The target was a GNAT-family acetyltransferase from Listeria grayi, and the binder was a nanobody.

Target sequence: MEFREAANKIYVVNDSGETIGTASLSFPKPDIFTIDSVVVVEAARGRGLAAKLVELSVIRAIREEKKIVPVCSYAVAQFEKRTDYQLVEAAHL

Starting nanobody: EVQLVESGGGLVQTGDSLRLSCAASGSIFDKYPMAWFRQAPGKQRELVARVRPRGRASYADFAKVRFTISRDTAKQTVYLQMSSLRPEDTAVYYCAVLTLYGSYWGQGTQVTVSS

The predicted pose of the binder on its target:
């Protein structure tokens, strides 16, 4: 199982190379991106993959010196739960 | 591996100013976002101010006028200049950094503002 990054998403593949989870991102401003959805296939749920996809999005923000607006409900909940994510959070665009 | 040590807290009177310092081990201030948080007794920890490596500082609404966050990269130190202090500013103030490997927090410095 391997996590991968593309321009507008962070995703995880199984050993067969099939995508089993995705955090979809948008970059509406140079210093801000949004987490628009976090989806994990039913068979892969319960393994903490969705939380890891949000964590990797936060790591990307640190690396790229950007802020995050959490849009989807899962990302919003993760940012409410994790006080440290506030260091990269933007309230709105 | 990152250690943060806060200092500068104490007992002051309403209207006083204080400058908090957060010294870091290692070279982190030009790489990672840093912030001051505070926690009053019986309340949740709340963001006071933050600064990104190459971005402007930002502040919670209660802090925008009275507090200033700054950093000195050469000294690996971040500061919180607090002015016009009020009893409701009484809290333990924590410095935090969010790195590629996780977050690190200092032990906190107590600020007590008497009327």

The site combined a hydrophobic helical patch on the target (V58, I59, I62, L87, V88) with polar and charged neighbours, including E65, K67, T83, D84, Q86 and E89. Residues are numbered sequentially along each chain, not by an antibody scheme. All structures and binding outcomes here were computed, and none was measured.

## Round 1

The first swap was R52Q in CDR2, where the arginine lay against the target's K67, like charge beside like charge. The variant ranked higher than the start and became the current lead. Q52 still touched K67 and added a hydrogen bond to the target's L87 backbone. Relief of charge repulsion probably helped, as may the new bond.

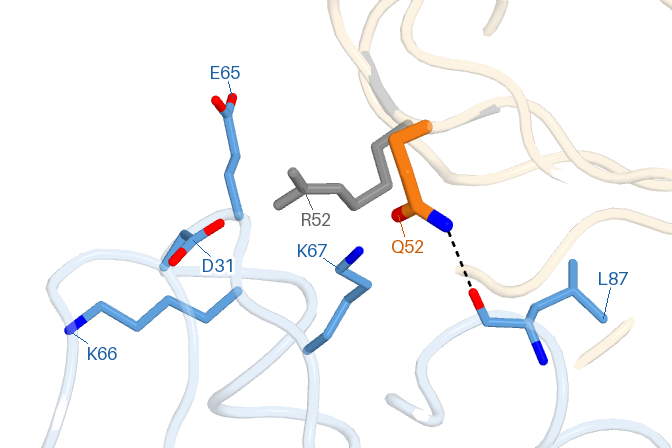
R52Q near target E65, K67 and L87, with the old side chain gray, the new one orange and target residues blue. Each close-up shows one of several predicted models, with close polar atoms joined by dashes; the text counts only contacts that most of the models share.

## Round 2

Next came P33G+R50K+P53V+S103P. In the binder, P33 rested on target L87, R50 hydrogen-bonded to the Q86 and E89 backbone, P53 grazed E65, and S103 hydrogen-bonded to D84. The result was a large predicted loss, with no reliable binding pose. Several contacts were put at risk together, so no single swap could be blamed.

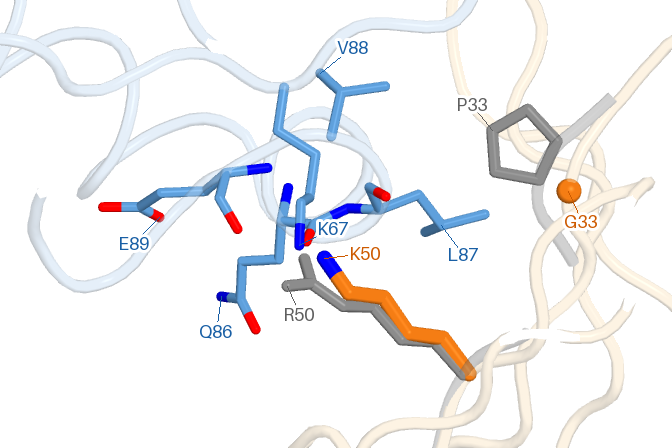
R50K and P33G, laid onto the earlier pose, near target K67, Q86, L87 and E89.

## Round 3

P33I+Q52F replaced the CDR1 proline on target L87 and the CDR2 glutamine beside target K67. This pair scored far below the current lead and could not be placed with confidence. Both side chains grew bulkier and may not have fitted the loops as they then stood.

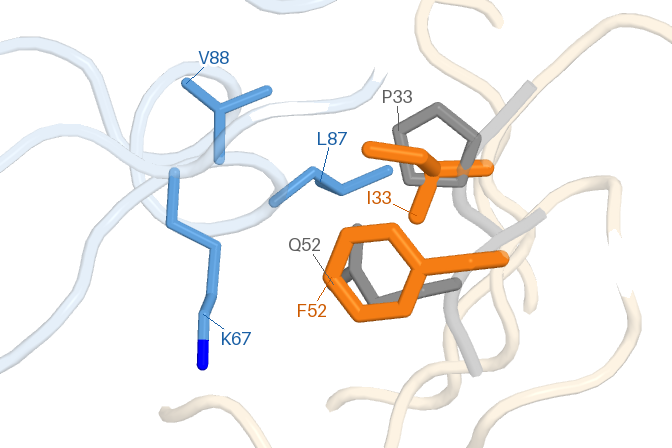
P33I and Q52F near target K67, L87 and V88.

## Round 4

R56K changed a CDR2 arginine that had no steady contact with the target. The ranking was essentially unchanged, and the swap was not kept. The lysine made no steady contact either, so exchanging one positive side chain for another apparently mattered little here.

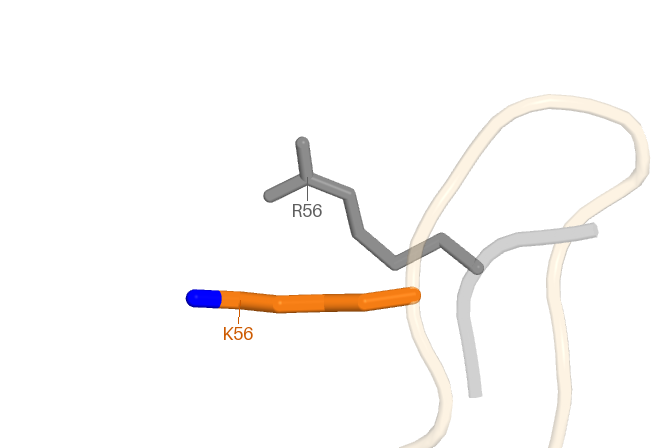
R56K, with no target residue close enough to draw.

## Round 5

R56K+S58D altered two CDR2 residues, neither in steady contact with the target. Predicted to bind better, this variant became the current lead. D58 formed a salt bridge with target K67, while K56 only brushed target D31. Since R56K alone had been neutral, the gain most likely came from giving K67 an acidic partner.

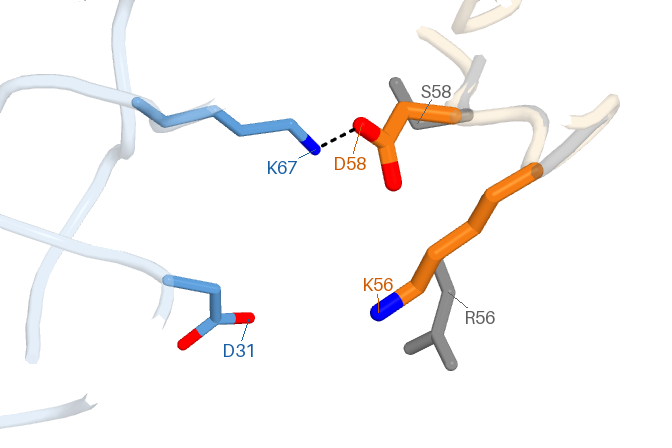
S58D and R56K near target D31 and K67.

## Round 6

S103K replaced the CDR3 serine that sat against target D84 and hydrogen-bonded to it. The variant ranked far lower, and no dependable pose emerged. Lysine complements aspartate in charge, but it may have been too long for this spot, and it brought positive charge toward the target's R82.

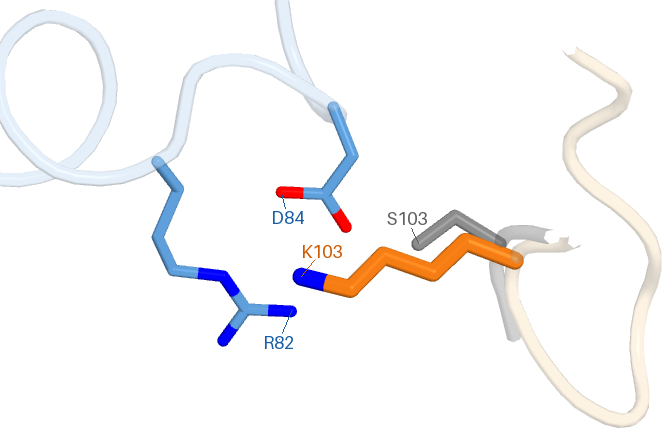
S103K near target R82 and D84.

## Round 7

L98W+S103G changed two CDR3 residues. L98 was nestled among target I62, D84, L87 and V88, and S103 bonded to D84. A large predicted loss followed, with the pose left uncertain. Tryptophan could have overfilled the leucine's space, although the two swaps were not separated.

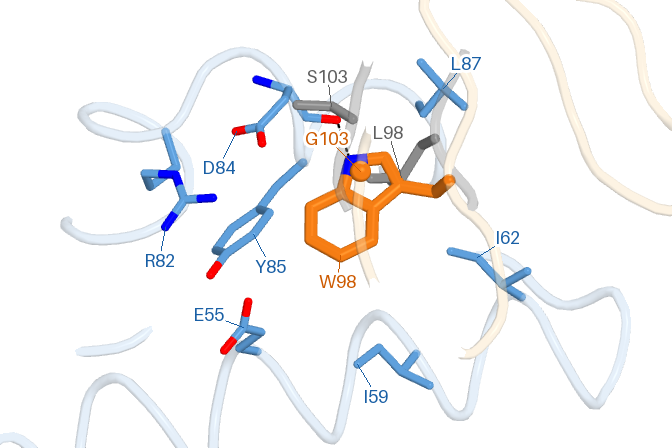
L98W and S103G near target I59, I62, D84 and L87.

## Round 8

P33I+R50H+R54H+L98F reached into all three CDRs. The binder's P33 and L98 touched target L87, R50 bonded to the Q86 and E89 backbone, and R54 formed a salt bridge with E65. The design scored far below the current lead and had no trustworthy pose. Histidine lacks arginine's reach and phenylalanine is bulkier than leucine, but the cause remained unresolved.

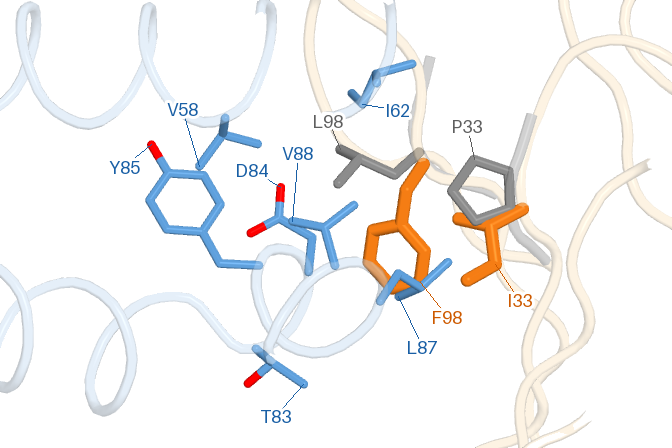
L98F and P33I, laid onto the earlier pose, near target I62, L87 and V88.

## Round 9

Y32R+S103R put arginines in place of a CDR1 tyrosine lying on target I62 and the serine at target D84. Binding was predicted to be much worse, with no settled pose. A long cation at 103 may have met the same difficulty as in round 6, and a charge beside hydrophobic I62 could have added to it.

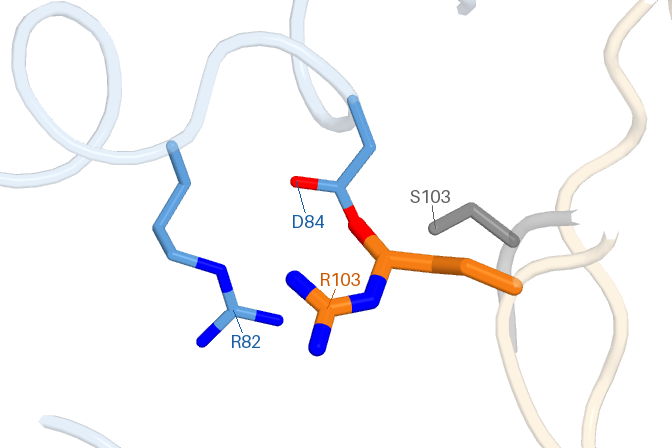
S103R near target R82 and D84.

## Round 10

L98I+T99R swapped the CDR3 leucine in the target's hydrophobic patch and its neighbour, which only skimmed target I62. The pair ranked far lower and gave no reliable pose. Isoleucine matches leucine in size but branches nearer the backbone, so either its shape or the added charge could have been responsible.

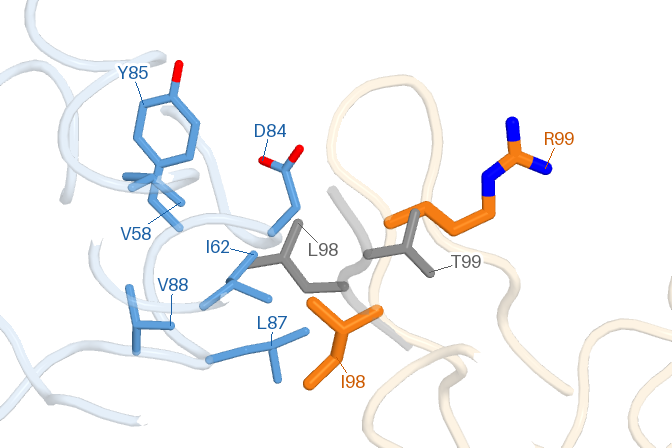
L98I and T99R near target I62, D84, L87 and V88.

## Round 11

A96G+V97I+L98N+S103L rewrote much of CDR3. The binder's A96 and V97 lightly touched target L87, L98 filled the hydrophobic patch, and S103 bonded to D84. This brought a large predicted loss and an uncertain pose. A polar residue in the greasy patch and a greasy one against aspartate were both plausible mismatches.

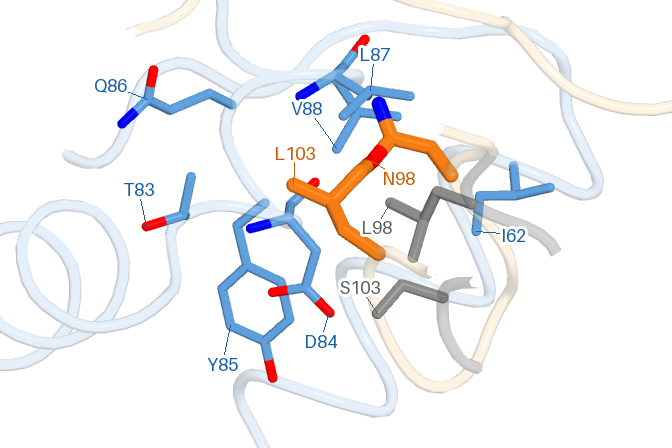
L98N and S103L, laid onto the earlier pose, near target I62, D84, L87 and V88.

## Round 12

In K56Q+V97M+T99K+S103V, the first three binder residues had only glancing contact with target D31, L87 and I62, respectively, while S103 bonded to D84. The variant scored far below the current lead, without a credible pose. Valine's branched, nonpolar side chain may have suited D84 poorly, though the other swaps could also have contributed.

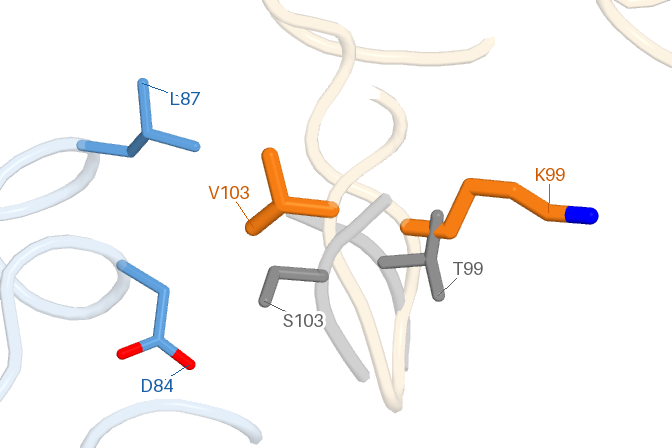
S103V and T99K near target D84 and L87.

## Round 13

L100E+S103T replaced a CDR3 leucine resting on target I62 and R63, along with the serine at target D84. It ranked lower, though by less than the preceding losses. T103 kept the hydrogen bond to D84, but E100 left I62 and R63 for I59. The binder's L98 also lost touch with D84, and its W105 with T83. Losing the leucine's hydrophobic packing was a plausible cause, but it was not isolated.

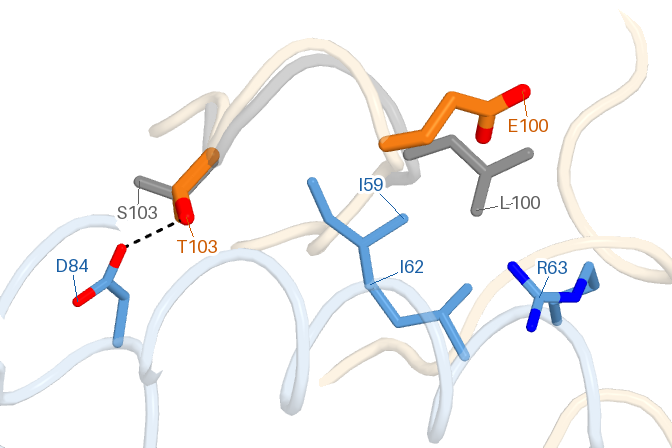
L100E and S103T near target I59, I62, R63 and D84.

## Round 14

Q52F+P53R+R54S+S103G remodelled CDR2 and removed the side chain at 103. Beforehand, the binder's Q52 touched target K67, P53 had no steady contact, R54 formed a salt bridge with E65, and S103 bonded to D84. The combination gave a predicted gain and became the current lead.

CDR2 now gathered around target E65. F52 lay against it, R53 took over the salt bridge, S54 hydrogen-bonded through both backbone and side chain, and K56 bonded to the E65 backbone. G103 held target D84 through its own backbone, while the binder's Y32 lost contact with I62. The richer E65 network probably helped, though no single swap could be credited. Q52F and S103G had each appeared in a losing variant, which showed how much accompanying swaps mattered.

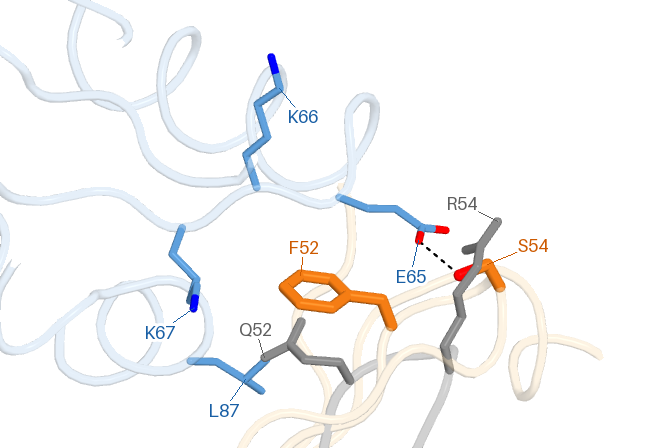
Q52F and R54S near target E65, K66, K67 and L87.

## Round 15

F29S+P33I changed CDR1, where F29 made no steady target contact and P33 touched target I62 and L87. The pair scored above the current lead and replaced it. S29 stayed clear of the target, while I33 covered L87 and V88. The binder's A96 also settled on L87, and W105 gained a hydrogen bond to T83. Better hydrophobic packing was a likely reason, although F29S could have contributed indirectly. P33I had featured in losses in rounds 3 and 8, so its fit may have depended on the surrounding loops.

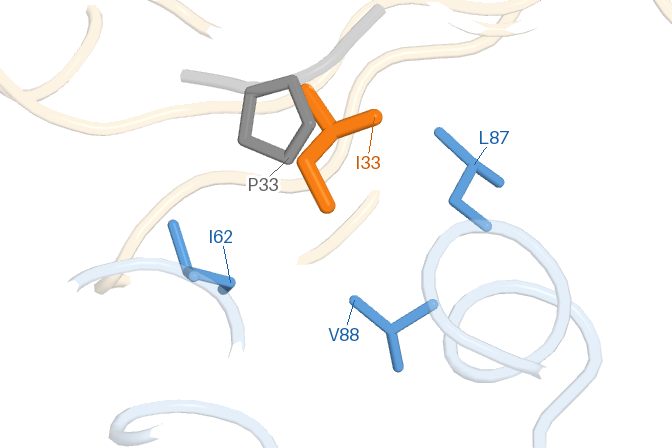
P33I near target I62, L87 and V88.

## Round 16

K31Y+R50E replaced a CDR1 lysine that grazed target I62 and R63, and the arginine that bonded to the target's L87 and E89 backbone despite lying near K67. The variant was predicted to bind much worse. Y31 made no steady contact. E50 formed a salt bridge with K67, but the backbone bonds vanished and the binder's D58 no longer packed on K67. Those bonds probably outweighed the charge match, though K31Y was not tested separately.

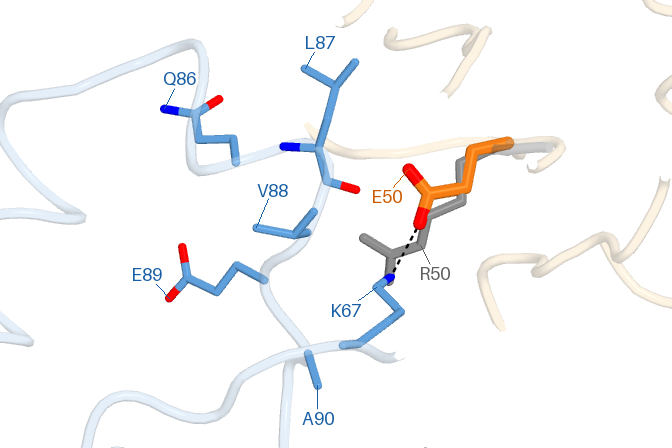
R50E near target K67, Q86, L87 and E89.

## Round 17

G103K replaced the glycine whose backbone bonded to target D84. The outcome was a large predicted loss. K103 made a salt bridge with D84, but it approached the target's positive R82 and the backbone bond disappeared. The binder's L98 lost V88, and W105 lost its bond to T83. Together with round 6, this suggested that a long cation here disturbed more than its salt bridge repaid.

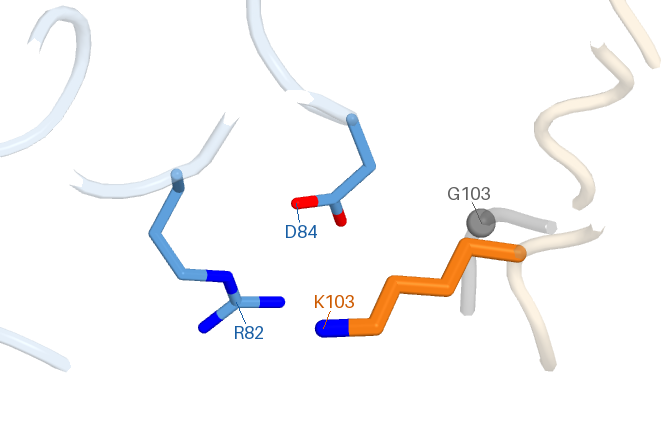
G103K near target R82 and D84.

## Round 18

S54Y+A96M enlarged the CDR2 serine bonded to target E65 and the CDR3 alanine on target L87. The pair ranked far lower. Y54 kept the backbone bond to E65 but lost the side-chain one, and M96 touched both D84 and L87. The binder's K31 gained contacts, but K56 left E65 and I33 left V88. The added bulk may have nudged the nanobody out of its close fit.

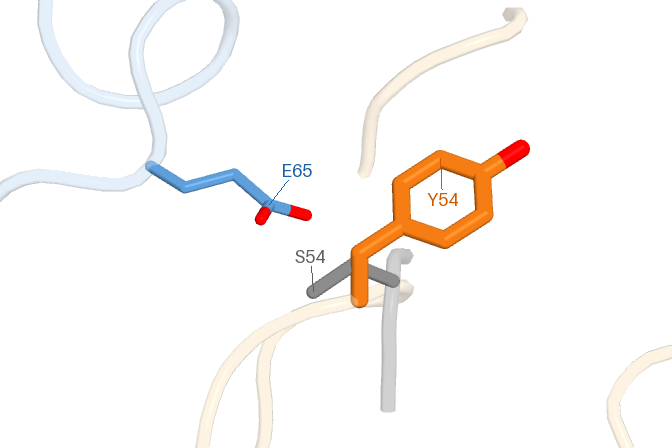
S54Y near target E65.

## Round 19

A96N+V97I changed the CDR3 alanine on target L87 and the valine that just reached the same residue. It scored far below the current lead. Both new residues kept similar contacts, but the binder's G103 lost its bond to D84 and W105 came off L87. A larger, polar residue at 96 may have shifted that edge of the interface, although V97I could have shared the blame.

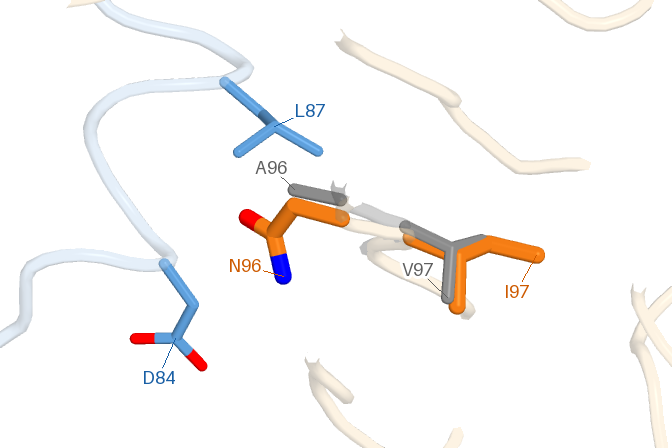
A96N and V97I near target D84 and L87.

## What the predictions favor

The best design was the lead from round 15, which ranked far above the start and had a confidently predicted interface. It carried F29S+P33I+R52F+P53R+R54S+R56K+S58D+S103G.

Final nanobody: EVQLVESGGGLVQTGDSLRLSCAASGSISDKYIMAWFRQAPGKQRELVARVFRSGKADYADFAKVRFTISRDTAKQTVYLQMSSLRPEDTAVYYCAVLTLYGGYWGQGTQVTVSS

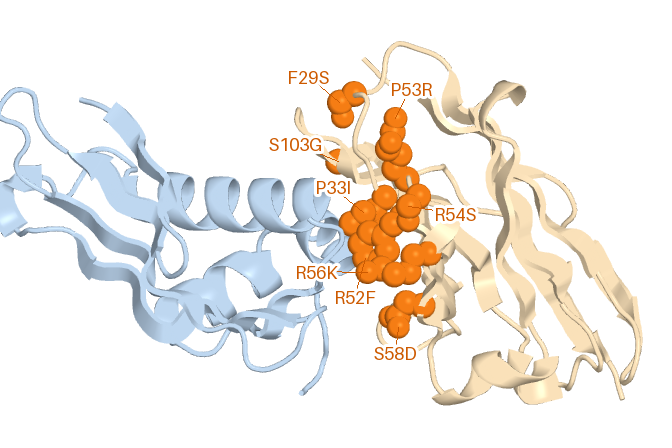
The final complex, with the target pale blue, the binder pale orange and side chains that differ from the start as orange spheres.

The predictions favored a snug hydrophobic cover for target L87, supplied by the binder's I33, A35, F37, A96, L98 and W105, with L98 and L100 also covering target I62. Every variant that changed L98, L100 or A96 ranked lower, though always with other swaps present. Leucines at 98 and 100 and alanine at 96 were therefore the best-supported choices.

Around that core, the models favored arginine at binder position 50 for the target's backbone and an acid at 58 for target K67. Target E65 was best served by F52, a small hydrogen-bonding residue at 54, and K56. R53 came with that set, but its salt bridge was not among the final contacts. Facing target D84, position 103 suited a small residue that could hydrogen-bond through its side chain or backbone.

The predictions argued against long positive side chains at 103, extra bulk or polarity in the hydrophobic core, and salt bridges gained at the cost of existing backbone hydrogen bonds.